The surface of the type I-B CRISPR-associated protein Cas5 that this binder covers is built around two exposed strand edges. Hydrophobic side chains lie beside them, with many lysines and arginines nearby.

The target sequence is: MKYLAFDIYGDYAHFKKFYTTSSPLTFSFPPPPTIGGMIAAICGIDKKNYLDILSFDKCQYAIRILSPIQKVRMGLNHINTKGNAWQLISKKNHEPRTQIRTEFLKSPRYRIYFSHDENEIYQKVRSHICNHWTYYTFSLGLSELIGDYSWVGEFEGKVISFEDHFSIDSVIPIAQINLSEMKIEEGKRYFRERIPVYMDNNRIVKSYEEVLFESNGNNLTFKKGKCNELENGEKIVTFSTLFSSRETS

The starting design, a 64-residue minibinder, is: GDPEFPYQLVVENRDGDELVVRLADPKIAQEVFQFALKNPNVHEPPAFDALIVEVEALIKRLSQ

Folding the sequences together gives this model.
């Protein structure tokens, strides 16, 4: 399968969490529907139609974190137990209730991988990004958060099975891997987050994925498993677009 | 990072609360992080609060 890759970056980003009503919190990276919106802005795809063209099971997305995740407005509770070789920290929001602070990503940089089943759509996206033809203003979540993007390349990808240790460079949908094969490594900061991956034209989230990533932008190592290996040597896992039963919770 | 606790995991709930686990022992880190990462539905605050208690208990058992 052929993937195009491009980097997105800026001074600040805000990828609004759709399920929060009182606190303007951000995802650590743009979820697939948000990437679809960014591509639509670059290519001039109508905002009323982009969720059908770019967000259905016609697209494959992957995301690599290229700079450390830095969120502004976080409080931290610190819990130490004496004499043990461990530390547990529970973190709650310590801001006064009368203050509302918007959460931002500082100095964000990501690599976006994209594939589309329809060649005409794929070639339109490739042409705009490769030539930096930007139809609408490119922003990182909020319209005032002006960003930029840079073409990286186009790569063939193959699903490869590894029987010995290998590393995945992208954010990892947990459902696509065997966590029992994961190697916990010194110096890495593992992060688990729940993100939307499919949104309908009424902007209702239809599917979520639990994701795993290293928040400083390092890769993650597994004893065995499979992923997409690209021609440039990068190893990625794409988001699932398969609809699961909608759950009320 | 922290040379005293070089193994780190963060789990976040839907409200942006973070459970941060920092460990020194690689075997304990492997078991605790696997346990925490395999727990379903920690996105919801009641399940997140239960995870904190369970992780603390697991660390104490493994540290004996």
């Amino acid at each position: 399968m052929k993937y195009l890759a491009f980097d997105i970056y800026g001074d600040y980003a805000h990828f609004k969490k759709f399920y929060t009503t009182s606190s303007p919190l951000t995802f650590s990276f743009p979820p697939p529907p948000t990437i679809g919106g960014m591509i639509a802005a670059i290519c001039g795809i109508d905002k009323k139609n982009y969720l059908d063209i770019l967000s259905f099971d016609k697209c494959q997305y992957a995301i690599r974190i290229l700079s450390p995740i830095q969120k502004v407005r976080m409080g931290l509770n610190h819990i130490n137990t004496k004499g043990n070789a461990w530390q547990l920290i529970s973190k709650k929001n310590h801001e006064p209730r009368t203050q509302i602070r918007t959460e931002f990503l500082k100095s964000p940089r990501y690599r976006i991988y994209f594939s589309h089943d329809e060649n005409e759509i794929y070639q339109k996206v490739r042409s705009h990004i490769c030539n930096h033809w930007t139809y609408y203003t490119f922003s990182l979540g909020l319209s005032e958060l002006i960003g930029d993007y840079s073409w990286v390349g186009e790569f063939e990808g193959k699903v490869i099975s590894f029987e010995d240790h290998f590393s995945i460079d992208s954010v990892i949908p947990i459902a696509q891997i065997n966590l029992s094969e994961m190697k916990i490594e010194e110096g890495k900061r593992y992060f688990r987050e729940r993100i939307p991956v499919y949104m309908d034209n009424n902007r209702i989230v239809k599917s979520y994925e639990e994701v795993l990533f290293e928040s400083n932008g390092n890769n993650l190592t597994f004893k065995k498993g499979k992923c997409n290996e690209l021609e440039n040597g990068e190893k990625i896992v794409t988001f699932s677009t398969l609809f699961s039963s909608r759950e009320t919770s | 990072g922290d040379p005293e606790f070089p193994y780190q995991l963060v789990v976040e709930n839907r409200d942006g609360d973070e459970l941060v686990v920092r460990l020194a022992d690689p075997k304990i880190a492997q078991e605790v992080f696997q346990f925490a990462l395999k727990n379903p539905n920690v996105h919801e605050p009641p399940a997140f609060d239960a995870l904190i208690v369970e992780v603390e208990a697991l660390i104490k058992r493994l540290s004996q």

The binder's first strand pairs with the target backbone at Y190 and R192, and its second strand pairs at Q87, I89 and K91. Its first helix covers target L179, M182 and I184, while its second rests on W86 and L88. All structures and effects on binding described here are computed, and none is measured. Each variant is compared with the parent, the best design up to that point.

We begin with E12N, in the binder's first strand. The glutamate forms a salt bridge with target K17 and touches F191, but also lies near the negative E193. The mutation is predicted to be harmless, though no improvement, so the parent stays. Asparagine only grazes target R192, and losing an attraction and a repulsion together may roughly cancel.

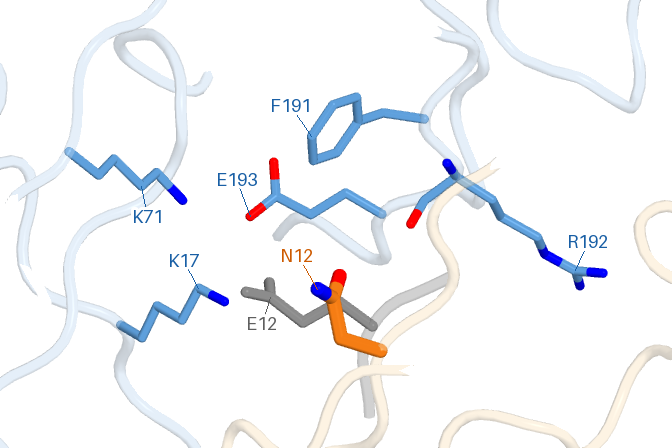
Binder mutation E12N, with the old side chain in gray, the new one in orange, and target K17, K71, F191, R192 and E193 in blue. Here and below, any dashes link polar atoms that lie close in one sampled model; some don't hold up in repeat predictions, and the text doesn't count them.

E18M changes a second-strand residue whose backbone hydrogen bonds to target K91. Predicted affinity is higher, and this variant becomes the parent. Methionine keeps the bond and lies against target F191, while binder E12 gains a backbone bond to R192. The benefit may come from the added packing or from closer strand pairing around it.

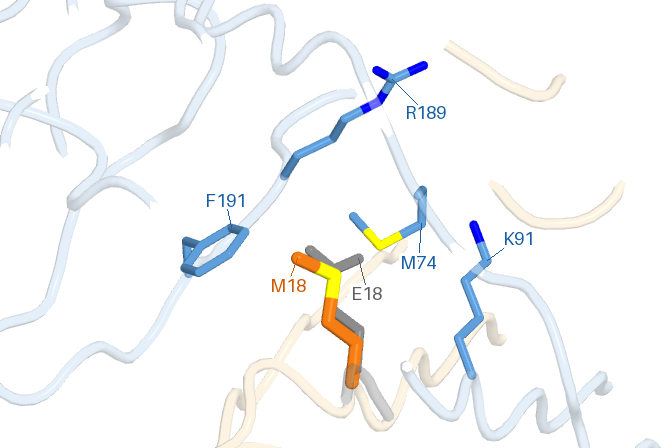
E18M beside target M74, K91, R189 and F191.

In the binder's N-terminal loop, F5R replaces a ring that nestles among target K82, A85, W86 and Q87. This is predicted to weaken binding, so F5 is retained. Arginine finds no lasting partner, and binder D15 and D17 lose their bonds to target N93. The patch probably prefers a nonpolar ring to a flexible positive side chain near K82.

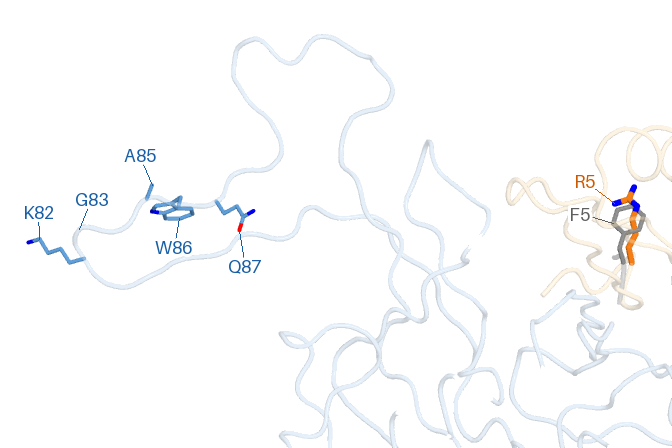
F5R with target K82, A85, W86 and Q87.

K60E reverses a charge in the second helix, where the lysine leans on target W86. The mutation is predicted to be harmful and is dropped. Glutamate makes no stable contact, and binder F5 also slips off target W86 and Q87. Lysine's long hydrocarbon stem may help organize the packing around this tryptophan.

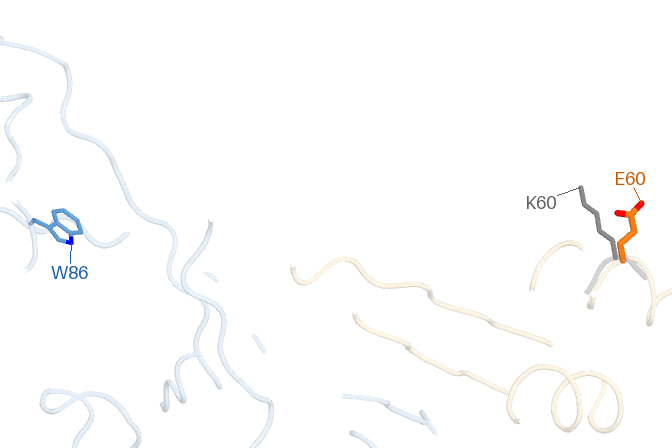
K60E next to target W86.

The next variant combines V20E and A29V. Binder V20, in the second strand, pairs with the backbone of target I89 and touches K91; A29, in the first helix, scarcely reaches I184. Together they are predicted to strengthen binding, and both are carried forward. E20 forms salt bridges with target K91 and R189, and V29 now presses against I184. Charge complementarity and fuller packing are both plausible causes, but their shares cannot be separated.

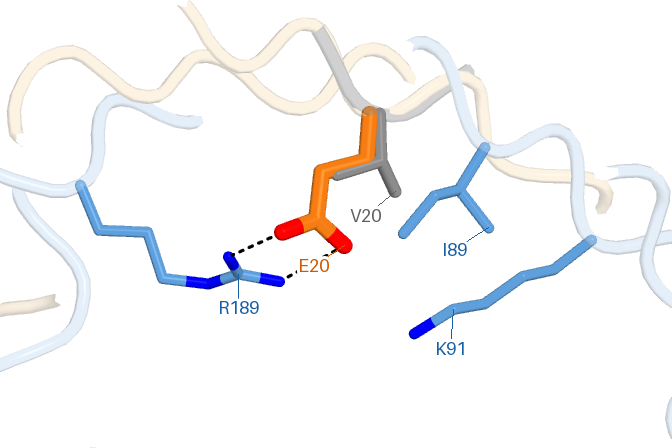
V20E among target I89, K91 and R189.

E12K and L23V also come as a pair. In this parent, binder E12 bridges to target K17 and K71, and L23, in the second strand, touches W86. Predicted affinity is far lower, and neither is kept. The model cannot place the binder reliably, so there are no new contacts to read. Repulsion between K12 and the target lysines is a reasonable suspect, although the smaller valine may contribute.

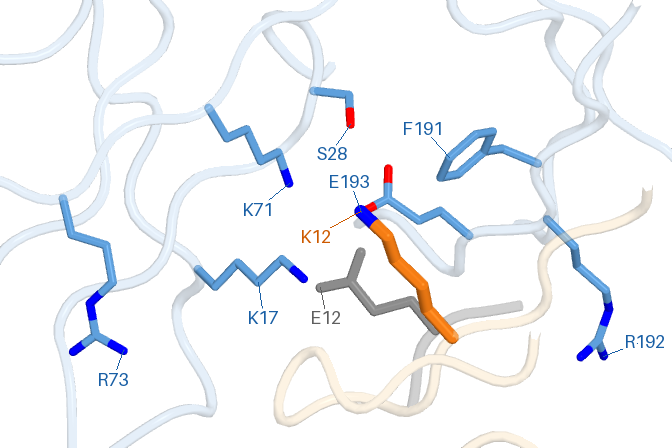
E12K with target K17, K71, R73, F191 and E193.

L23F, on its own, enlarges the leucine that touches target W86. Predicted affinity is essentially unchanged, and the parent keeps L23. Phenylalanine holds no steady contact, and binder E4 and F5 lose touch with target K82. The leucine's contact therefore seems dispensable, at least when a bulky hydrophobic residue takes its place.

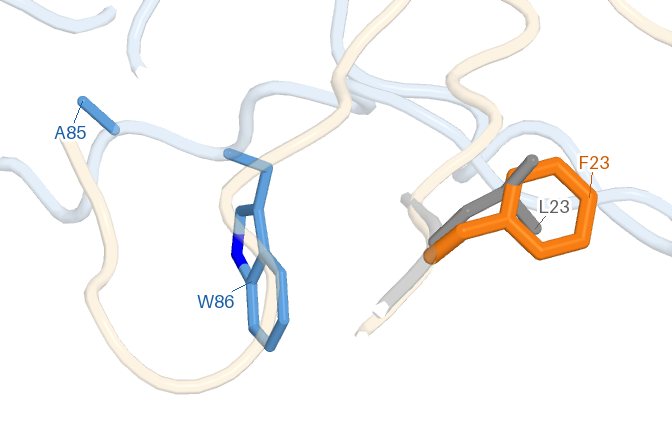
L23F near target A85 and W86.

M18E restores the original glutamate at a position where methionine now shows only its backbone bond to target K91. The reversal is predicted to be harmless, with no gain, so M18 stays. Glutamate keeps that bond and itself reaches target F191. Methionine's earlier advantage apparently depends on context, since the parent has acquired E20 and V29 in between.

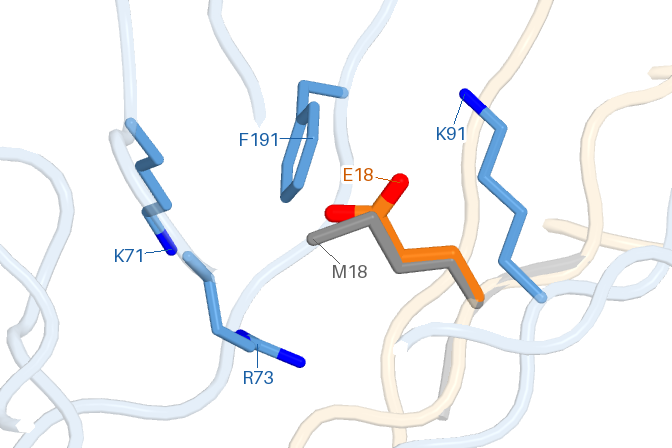
M18E with target K71, R73, K91 and F191.

N39A trims a residue in the loop after the first helix, whose backbone hydrogen bonds to target R192. The mutation is predicted to stabilize the complex and joins the parent. Alanine makes the same bond, so the contacts do not explain the gain. An effect on the loop's preferred shape is one possibility.

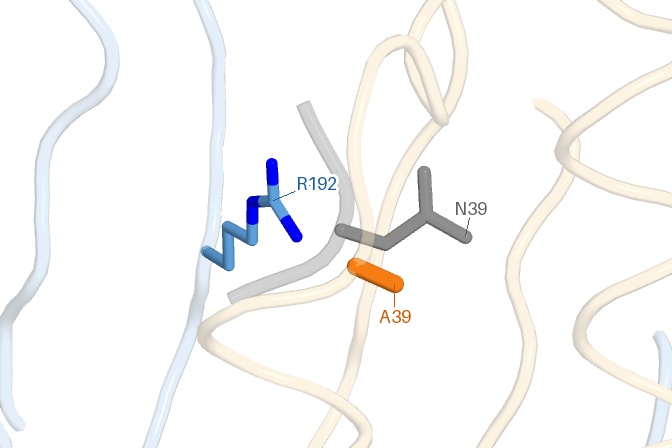
N39A beside target R192.

Q8L and F33E alter two sites around target Y190. Binder Q8, in the first strand, pairs with its backbone and hydrogen bonds to R189, while F33, in the first helix, covers Y190 and I184. The pair is predicted to weaken binding greatly and is discarded. L8 preserves the strand pairing but loses the bond to R189, and E33 loses contact with Y190. Placing a charge on a hydrophobic patch is probably costly, though either mutation could be responsible.

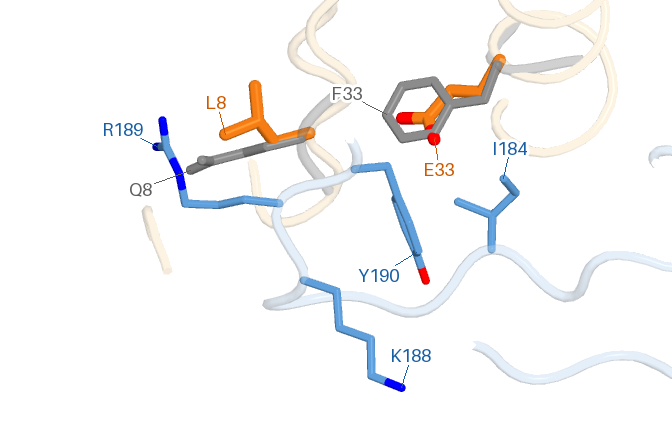
Q8L and F33E with target I184, K188, R189 and Y190.

P6A removes a proline in the N-terminal loop that rests on target E186 and bonds to the backbone of G187. Predicted affinity is lower, so proline remains. Alanine retains both interactions, leaving no obvious lost contact to blame. Proline restricts backbone rotation and may hold this loop in its binding shape.

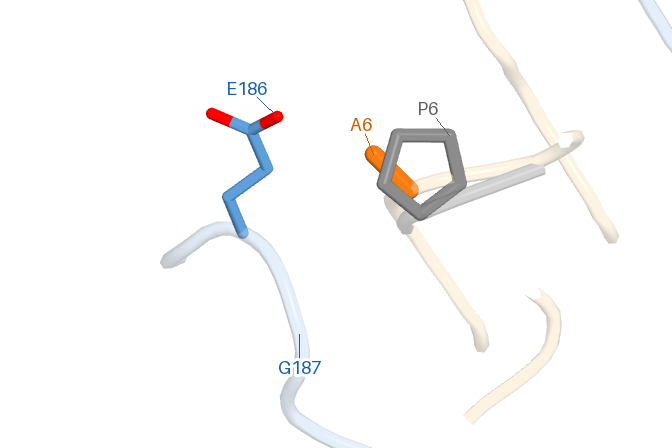
P6A alongside target E186 and G187.

In the second strand, V21M lengthens a side chain that sits against target L88. The change is predicted to be neutral and is not adopted. Methionine still meets L88, although binder L19 loses its own contact there and E56 leaves target W86. This position appears to accept more than one hydrophobic shape.

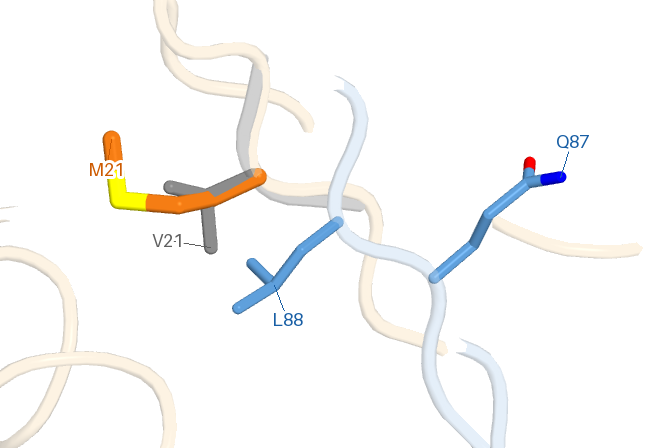
V21M by target Q87 and L88.

E44D shortens an acidic residue in the loop between the helices that only brushes target R194. Predicted affinity hardly moves, and the parent is unchanged. Aspartate has no consistent target partner, which suggests that little was at stake at this edge of the interface.

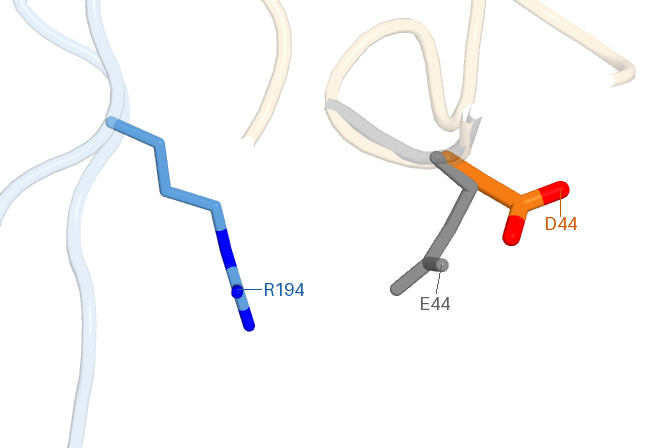
E44D near target R194.

R22W and Q30M exchange two polar side chains for hydrophobic ones. Binder R22, in the second strand, bonds to target Q87 through both backbone and side chain; Q30, in the first helix, bonds to the backbone of M182 and touches I184. This variant is predicted to destabilize the complex and is set aside. W22 lies across target Q87 and I89, and M30 still meets I184, but both side-chain hydrogen bonds disappear. The extra packing seems not to repay their loss.

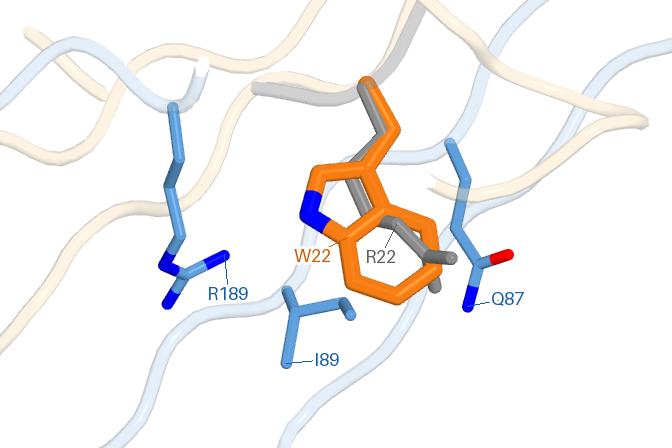
R22W with target Q87, I89 and R189.

Y7K puts a positive charge in the first strand, where tyrosine lies against target E185 and E186. The mutation is predicted to be very harmful, and Y7 stays. Lysine does form a salt bridge with E186 and touches I184 and E185, but binder A24 and H43 lose interactions with target A85 and R194, respectively. An exposed salt bridge may be a poor substitute for the broad face of a ring.

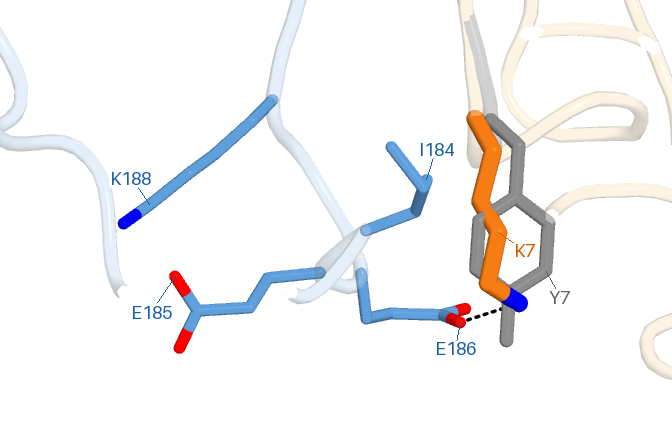
Y7K among target I184, E185, E186 and K188.

P6H and D49Y change the loop proline on target E186 and a second-helix aspartate that forms a salt bridge with target K92. Predicted affinity is much lower, and both are rejected. H6 adds a hydrogen bond to E186, but Y49 finds no stable contact, and binder E4 and F5 pull away from target K82. A loosened loop would agree with P6A, and the missing salt bridge may add to the cost.

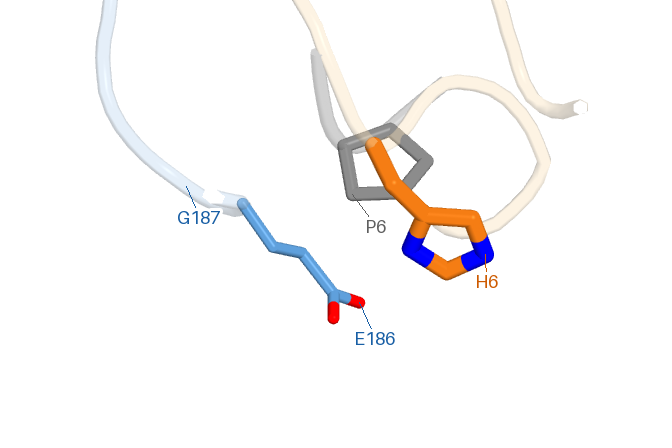
P6H beside target E186 and G187.

The best design overall carries E18M, V20E, A29V and N39A. Its predicted affinity is far higher than that of the start, and its interface is modelled with confidence.

Its sequence is: GDPEFPYQLVVENRDGDMLEVRLADPKIVQEVFQFALKAPNVHEPPAFDALIVEVEALIKRLSQ

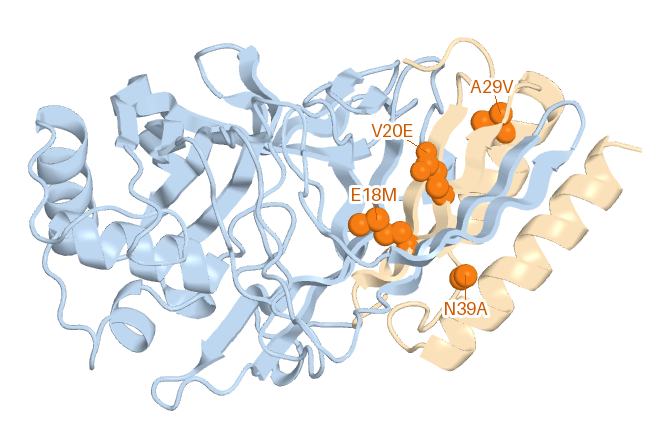
The whole final complex, with the target in pale blue, the binder in pale orange, and side chains that differ from the start as orange spheres.

Against this surface, the predictions favor a binder that pairs with both strand edges, through positions 8, 10 and 12 on one side and 18, 20 and 22 on the other. Around that framework they favor aromatic rings at binder positions 5 and 7, proline at 6, alanine at 39, and lysine over glutamate at 60, against target W86. With less certainty, because these positions changed in pairs, they favor glutamate at 20 facing target K91 and R189, hydrophobic residues at 29 and 33 over I184, hydrogen-bonding side chains at 8, 22 and 30, and aspartate at 49 near K92.

Binder positions 21, 23 and 44 tolerate the single substitutions tried, position 12 accepts asparagine, and the preference at 18 depends on context. The predictions argue against trading interface rings for charged residues or removing the loop proline, and probably against a positive charge at position 12 beside target K17 and K71.